The target is the condensin complex subunit 1 C-terminal domain-containing protein from Aphanomyces astaci.

Target sequence: MYLDRGRERAMTHGVVKRLCKVLMDKDASVCIASSGALMVLTIHDDAKREFQEGAIPGLLQLLYRQTFGIQLNVLKLIACIASYPPARHQLRTPQMEKIMLALTDDDSELLARSAKVALHAVLWMP

Starting minibinder sequence: MSRRAREIAALLAAIRPASVANTREYFADLRRRGREPSSEDVDRLYRAFLRLFRRLVEVSGEDEEEREERIRLAARLYREALRRLRRR

All structures and binding effects described here are computed, not measured.

## Mutant 1: R55F

Binder R55, in helix 2, lies against target V30 and forms a salt bridge with target D25. With R55F, predicted affinity decreases sharply, and the starting design remains the baseline. The model cannot place this mutant reliably. A likely reason is that phenylalanine offers no charge to pair with the aspartate.

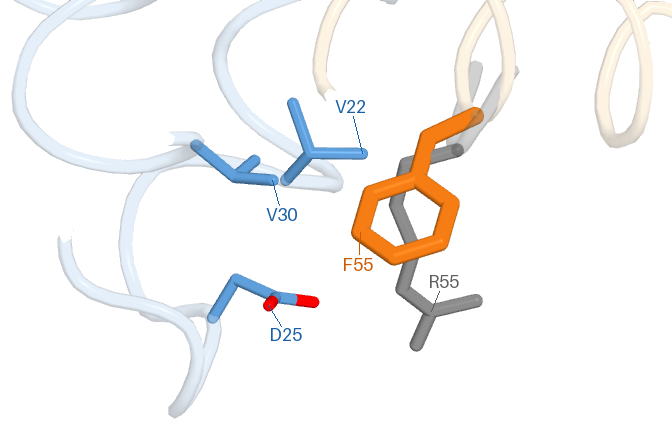
R55F, overlaid on the baseline pose near target V22, D25 and V30, with the old side chain gray, the new one orange and target residues blue. In every panel, a dashed line is a polar contact in that particular model; only those that persist from model to model count as bonds in the text.

## Mutant 2: D29Y

In helix 1, binder D29 pairs with target K76 and touches target L110. D29Y is strongly disfavored by the calculation. Tyrosine still reaches that leucine, but binder R33 no longer does, and the salt bridge disappears. The lost charge pair probably accounts for part of the cost.

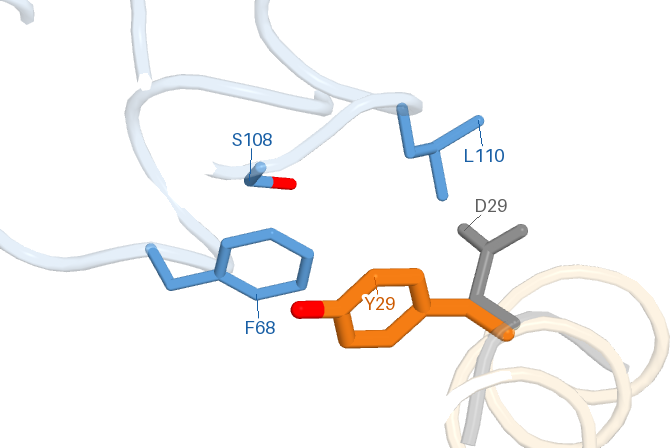
D29Y near target F68, S108 and L110, with the old binder overlaid on the new pose.

## Mutant 3: R47E

R47E reverses the charge of a helix 2 residue that has no persistent contact with the target. The mutant comes out ahead in the prediction and becomes the baseline. Glutamate makes no lasting contact either, and binder L56 loses touch with target L19, so the contacts do not explain the gain.

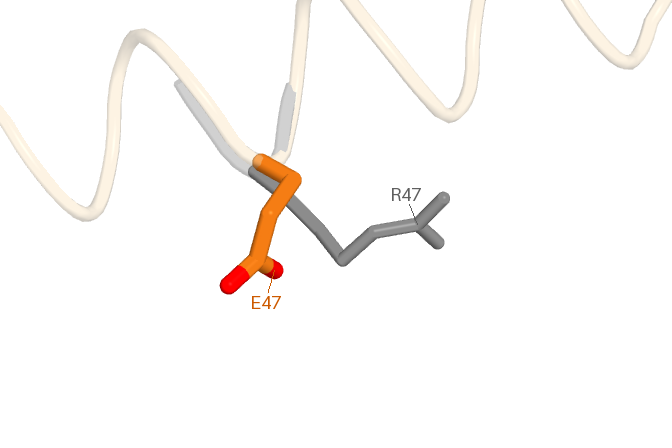
R47E, with no target residue near enough to show.

## Mutant 4: I15L/R55A

Binder I15 rests on target V15 and L19, while binder R55 meets target V22 and V30 and pairs with D25. I15L/R55A is far less likely to bind, by the model. The binder sits differently, its leucine only grazing target V15 and its alanine skimming target S29, V30 and A33. Losing the salt bridge plausibly contributes, though the two changes cannot be separated.

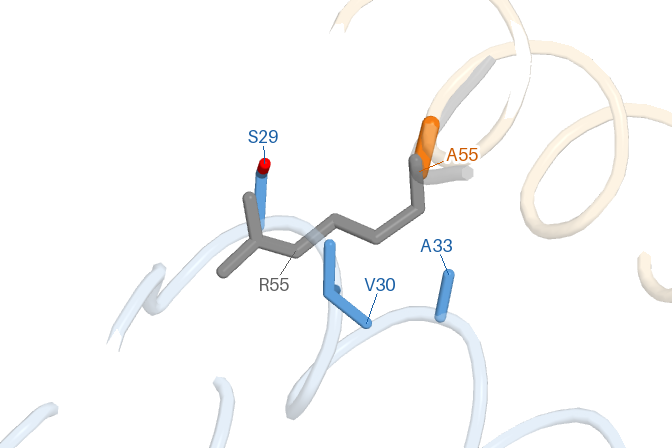
R55A near target S29, V30 and A33, with the old binder overlaid on the new pose.

## Mutant 5: I15V/A18S

This mutant shortens binder I15, which contacts target V15 and L19, and adds a hydroxyl to binder A18, which nestles among target A37, V40 and L41. Predicted affinity decreases greatly, and no dependable binding arrangement emerges. Either reduced nonpolar bulk or a polar group in a hydrophobic patch could be responsible.

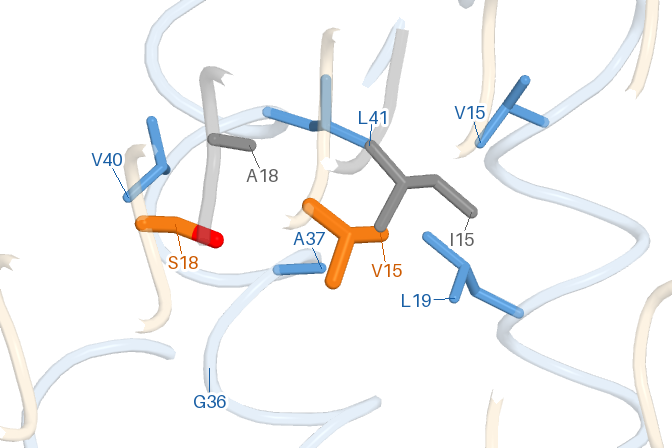
I15V/A18S beside target V15, L19, A37, V40 and L41.

## Mutant 6: L11F/D29E

Binder L11 lies against target V15 and R18. In this baseline, binder D29 bridges to target K76 and R113 and touches L110. The calculation disfavors L11F/D29E. Phenylalanine keeps only target R18, and glutamate gives up target R113, although binder L56 regains target L19. Either loss might matter.

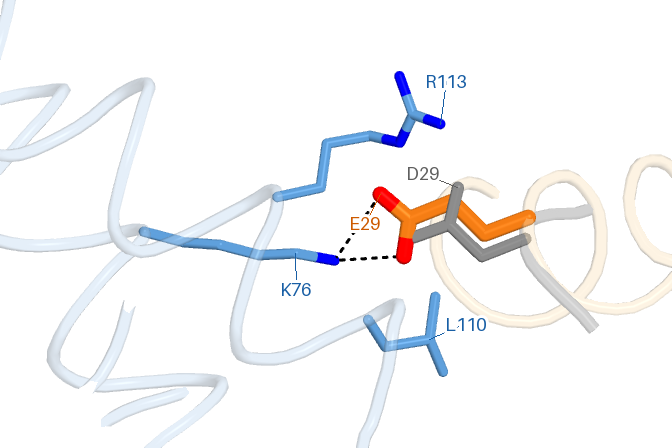
The D29E change of this pair, beside target K76, L110 and R113.

## Mutant 7: D29E

Alone, D29E lengthens the acidic side chain that meets target K76, R113 and L110. It comes out behind in the prediction. Of those contacts only the K76 salt bridge survives, while binder N22 picks up target M39. Since the charge is unchanged, the shorter aspartate seems to fit better between the two basic residues.

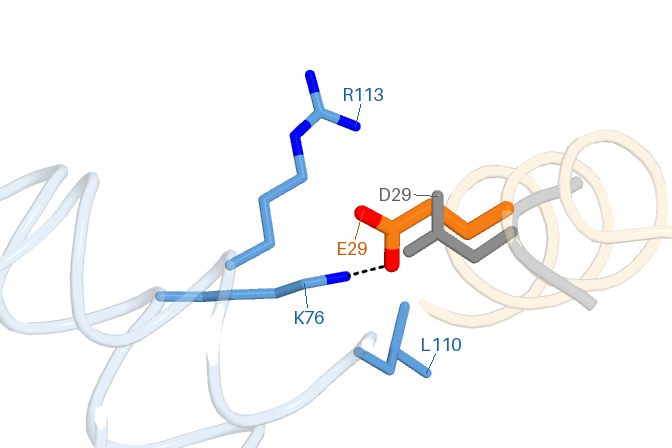
D29E beside target K76, L110 and R113.

## Mutant 8: L52N

Binder L52, in helix 2, sits against target L19, A33 and S34. By the model, L52N is less likely to bind. The pose shifts, with asparagine contacting target G36 and A37 and hydrogen bonding to the glycine's backbone. That bond apparently cannot replace leucine's hydrophobic packing.

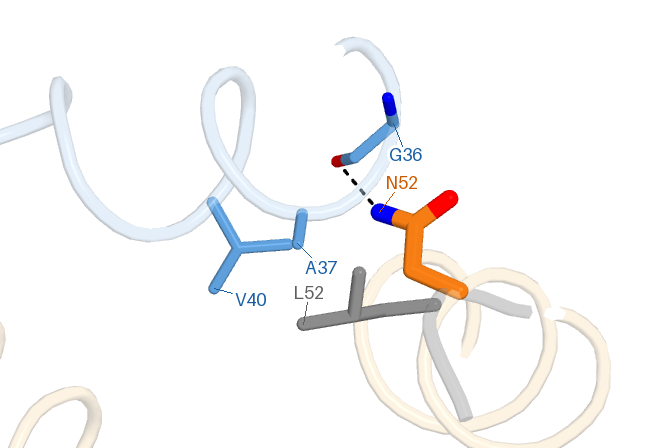
L52N near target G36, A37 and V40, with the old binder overlaid on the new pose.

## Mutant 9: L11R/A18D

Charges replace binder L11, which touches target V15 and R18, and binder A18, which faces target A37, V40 and L41. The mutant falls far behind in the prediction and has no trustworthy pose. Burying aspartate among nonpolar residues is probably costly, and the new arginine may repel target R18, but neither effect is isolated.

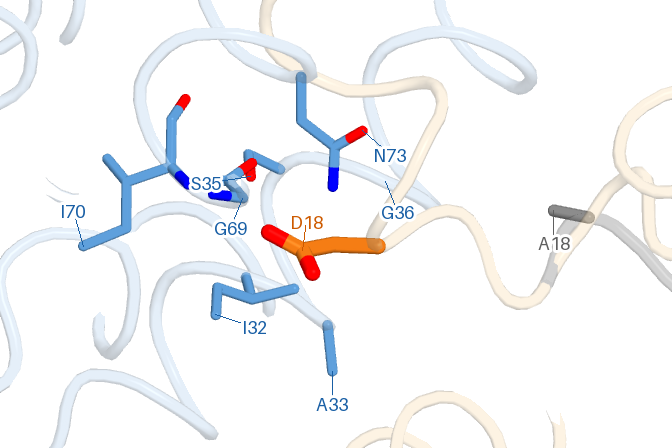
A18D, overlaid on the baseline pose, with target residues including A33, G36, I70 and N73.

## Mutant 10: A14I/S39E

Binder A14 touches target V15, whereas binder S39 has no stable partner on the target. With A14I/S39E, predicted affinity increases, and both changes join R47E in the baseline. Isoleucine reaches target M11 as well as V15, binder N22 gains a hydrogen bond to target N73, and the glutamate remains unengaged. Broader hydrophobic contact is a plausible explanation, but the credit belongs to the pair.

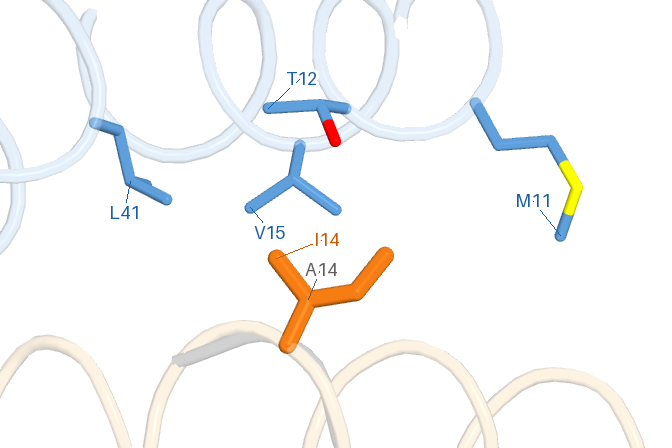
A14I beside target M11, T12, V15 and L41.

## Mutant 11: A18K/S60Q

These changes enlarge binder A18, set against target A37, V40 and L41, and binder S60, which only brushes target R18. The calculation heavily disfavors the pair and finds no convincing placement. Lysine is probably too long and too polar for the alanine's site, although S60Q may contribute.

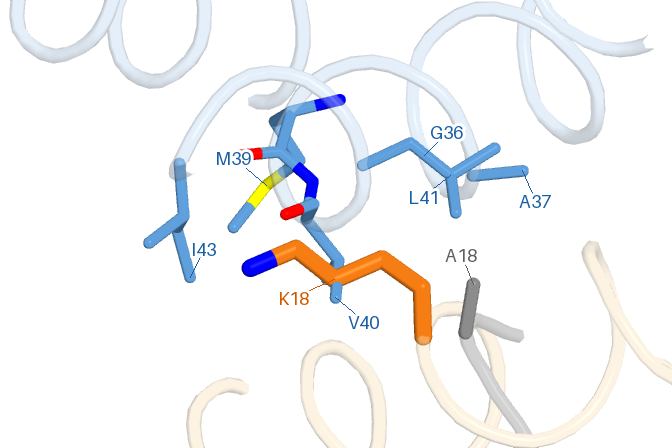
A18K, overlaid on the baseline pose, near target A37, M39, V40 and L41.

## Mutant 12: L30K

Binder L30 makes only glancing contact with target L110. Predicted affinity decreases with L30K. Lysine finds no steady partner, binder R33 now lies near the like-charged target R113, and binder N22 loses its hydrogen bond to target N73. Extra positive charge may be unwelcome at this end of the interface.

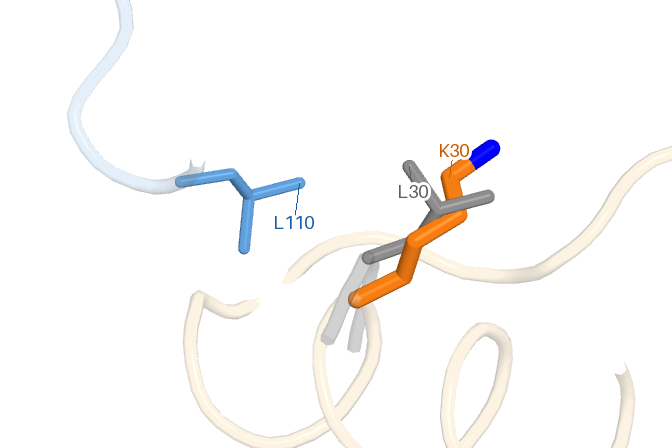
L30K beside target L110.

## Mutant 13: A10E/Y26I

Binder A10 has no regular target contact, and binder Y26 leans on target L72. The model rates A10E/Y26I much less likely to bind. Glutamate just grazes target M11, while isoleucine holds no contact. Binder N22 loses its bond to target N73, and binder E25 separates from target K76. The aromatic ring may help seat this stretch of helix 1, though A10E is not ruled out.

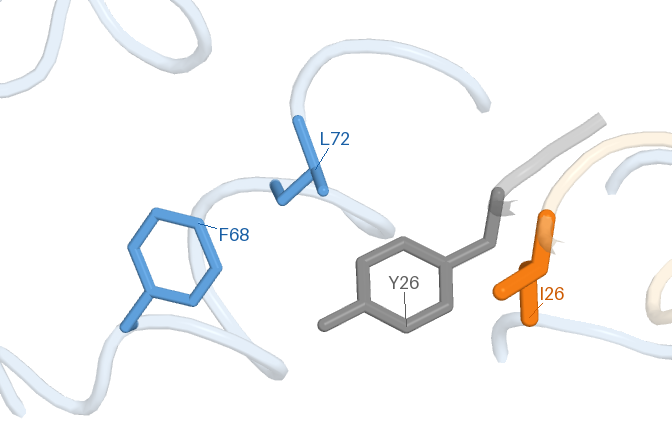
Y26I beside target F68 and L72.

## Mutant 14: R55Y

R55Y puts tyrosine where the binder's arginine spans target V22, D25 and V30. It comes out far behind in the prediction, without a reliable pose. A hydroxyl presumably cannot stand in for the positive charge opposite target D25, consistent with the phenylalanine and alanine mutants.

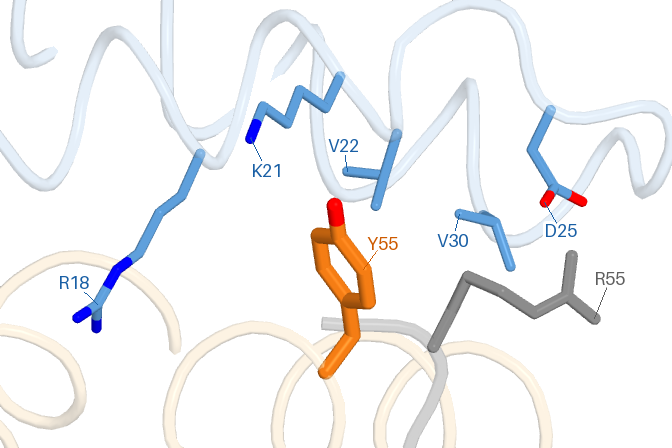
R55Y beside target R18, K21, V22, D25 and V30.

## Mutant 15: E25I/Y26I

Isoleucines replace binder E25, which forms a salt bridge with target K76, and binder Y26, which contacts target L72. Predicted affinity decreases steeply. Binder I25 touches target M39 and K76 without a charge pair, and binder I26 scarcely reaches target N73. The hydrogen bond from binder N22 also goes. New nonpolar contacts seem a poor exchange for the salt bridge and ring together.

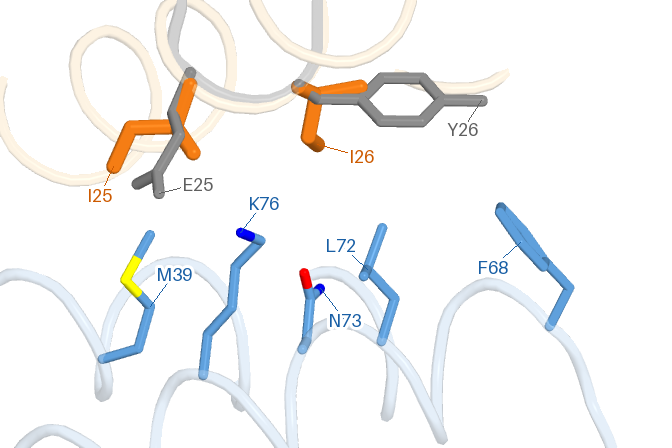
E25I/Y26I beside target M39, F68, L72, N73 and K76.

## Mutant 16: I15V

I15V trims a carbon from the binder side chain resting on target V15 and L19. This mutant is disfavored by the calculation. The new valine loses target L19 and only skims target V15 and A37, while binder N22, E25 and R55 also shed contacts. Isoleucine's extra reach appears to help seat the binder.

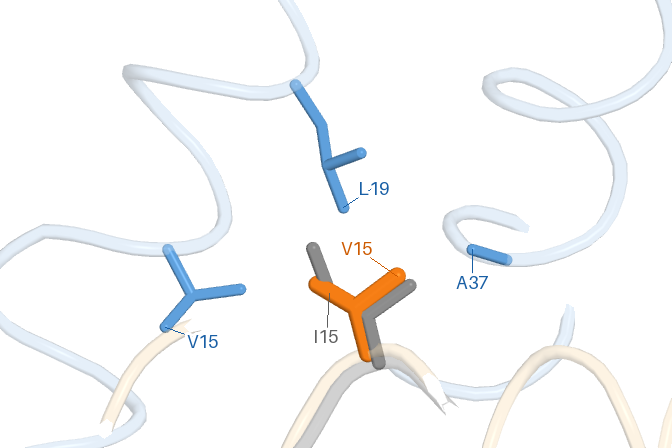
Binder change I15V beside target V15, L19 and A37.

## Mutant 17: D29E/R51K

In this baseline, binder D29 pairs with target K76 and touches L110, and binder R51 pairs with target D27. D29E/R51K leaves predicted affinity about the same, and the baseline stands. Both new residues keep those contacts, although binder N22 and E25 lose their links to target N73 and K76. D29E may cost less here because this baseline has no bridge to target R113 to lose, or R51K may compensate.

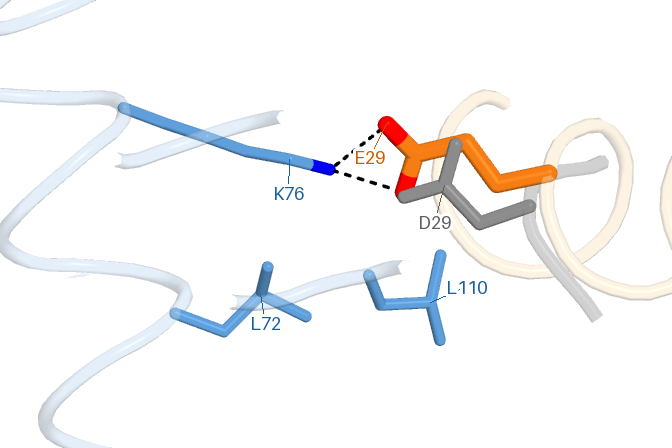
D29E beside target L72, K76 and L110.

## What the predictions favor

The best design carries A14I/S39E/R47E and comes out far ahead of the start in the prediction, with a confidently modelled interface.

Final sequence: MSRRAREIAALLAIIRPASVANTREYFADLRRRGREPSEEDVDRLYEAFLRLFRRLVEVSGEDEEEREERIRLAARLYREALRRLRRR

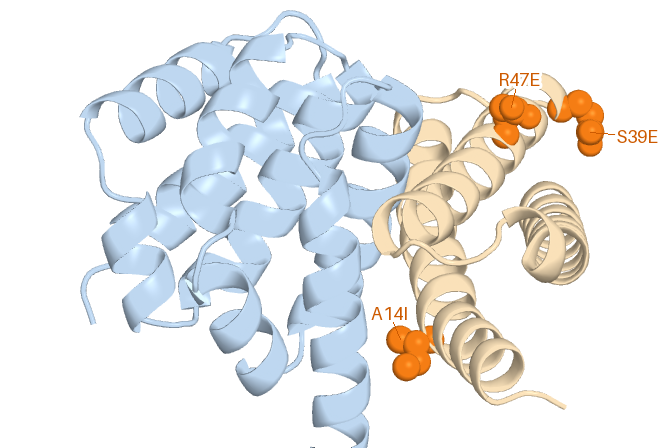
The final complex, with the target pale blue, the binder pale orange and the A14I/S39E/R47E side chains as orange spheres.

The predictions favor a closely fitted hydrophobic core. Binder L11, I14 and I15 cover the target around M11, V15 and L19, while binder L52, L56 and V59 cover target L19, V22 and A33. A small nonpolar residue appears to suit binder position 18, opposite target A37, V40 and L41, although it is only ever changed alongside another position.

Around that core, the model prefers complementary charges: binder R55 opposite target D25, a basic residue at binder 51 opposite target D27, and binder E25 and D29 opposite target K76. Binder Y26 on target L72 and the hydrogen bond from binder N22 to target N73 complete this face. Glutamates at binder 39 and 47 accompany the predicted gains without steady target contacts.

The calculations argue against removing the charge at binder 55 or 29, shortening binder I15, putting polar groups at binder 18 or 52, replacing the ring at binder 26, or adding lysine at binder 30.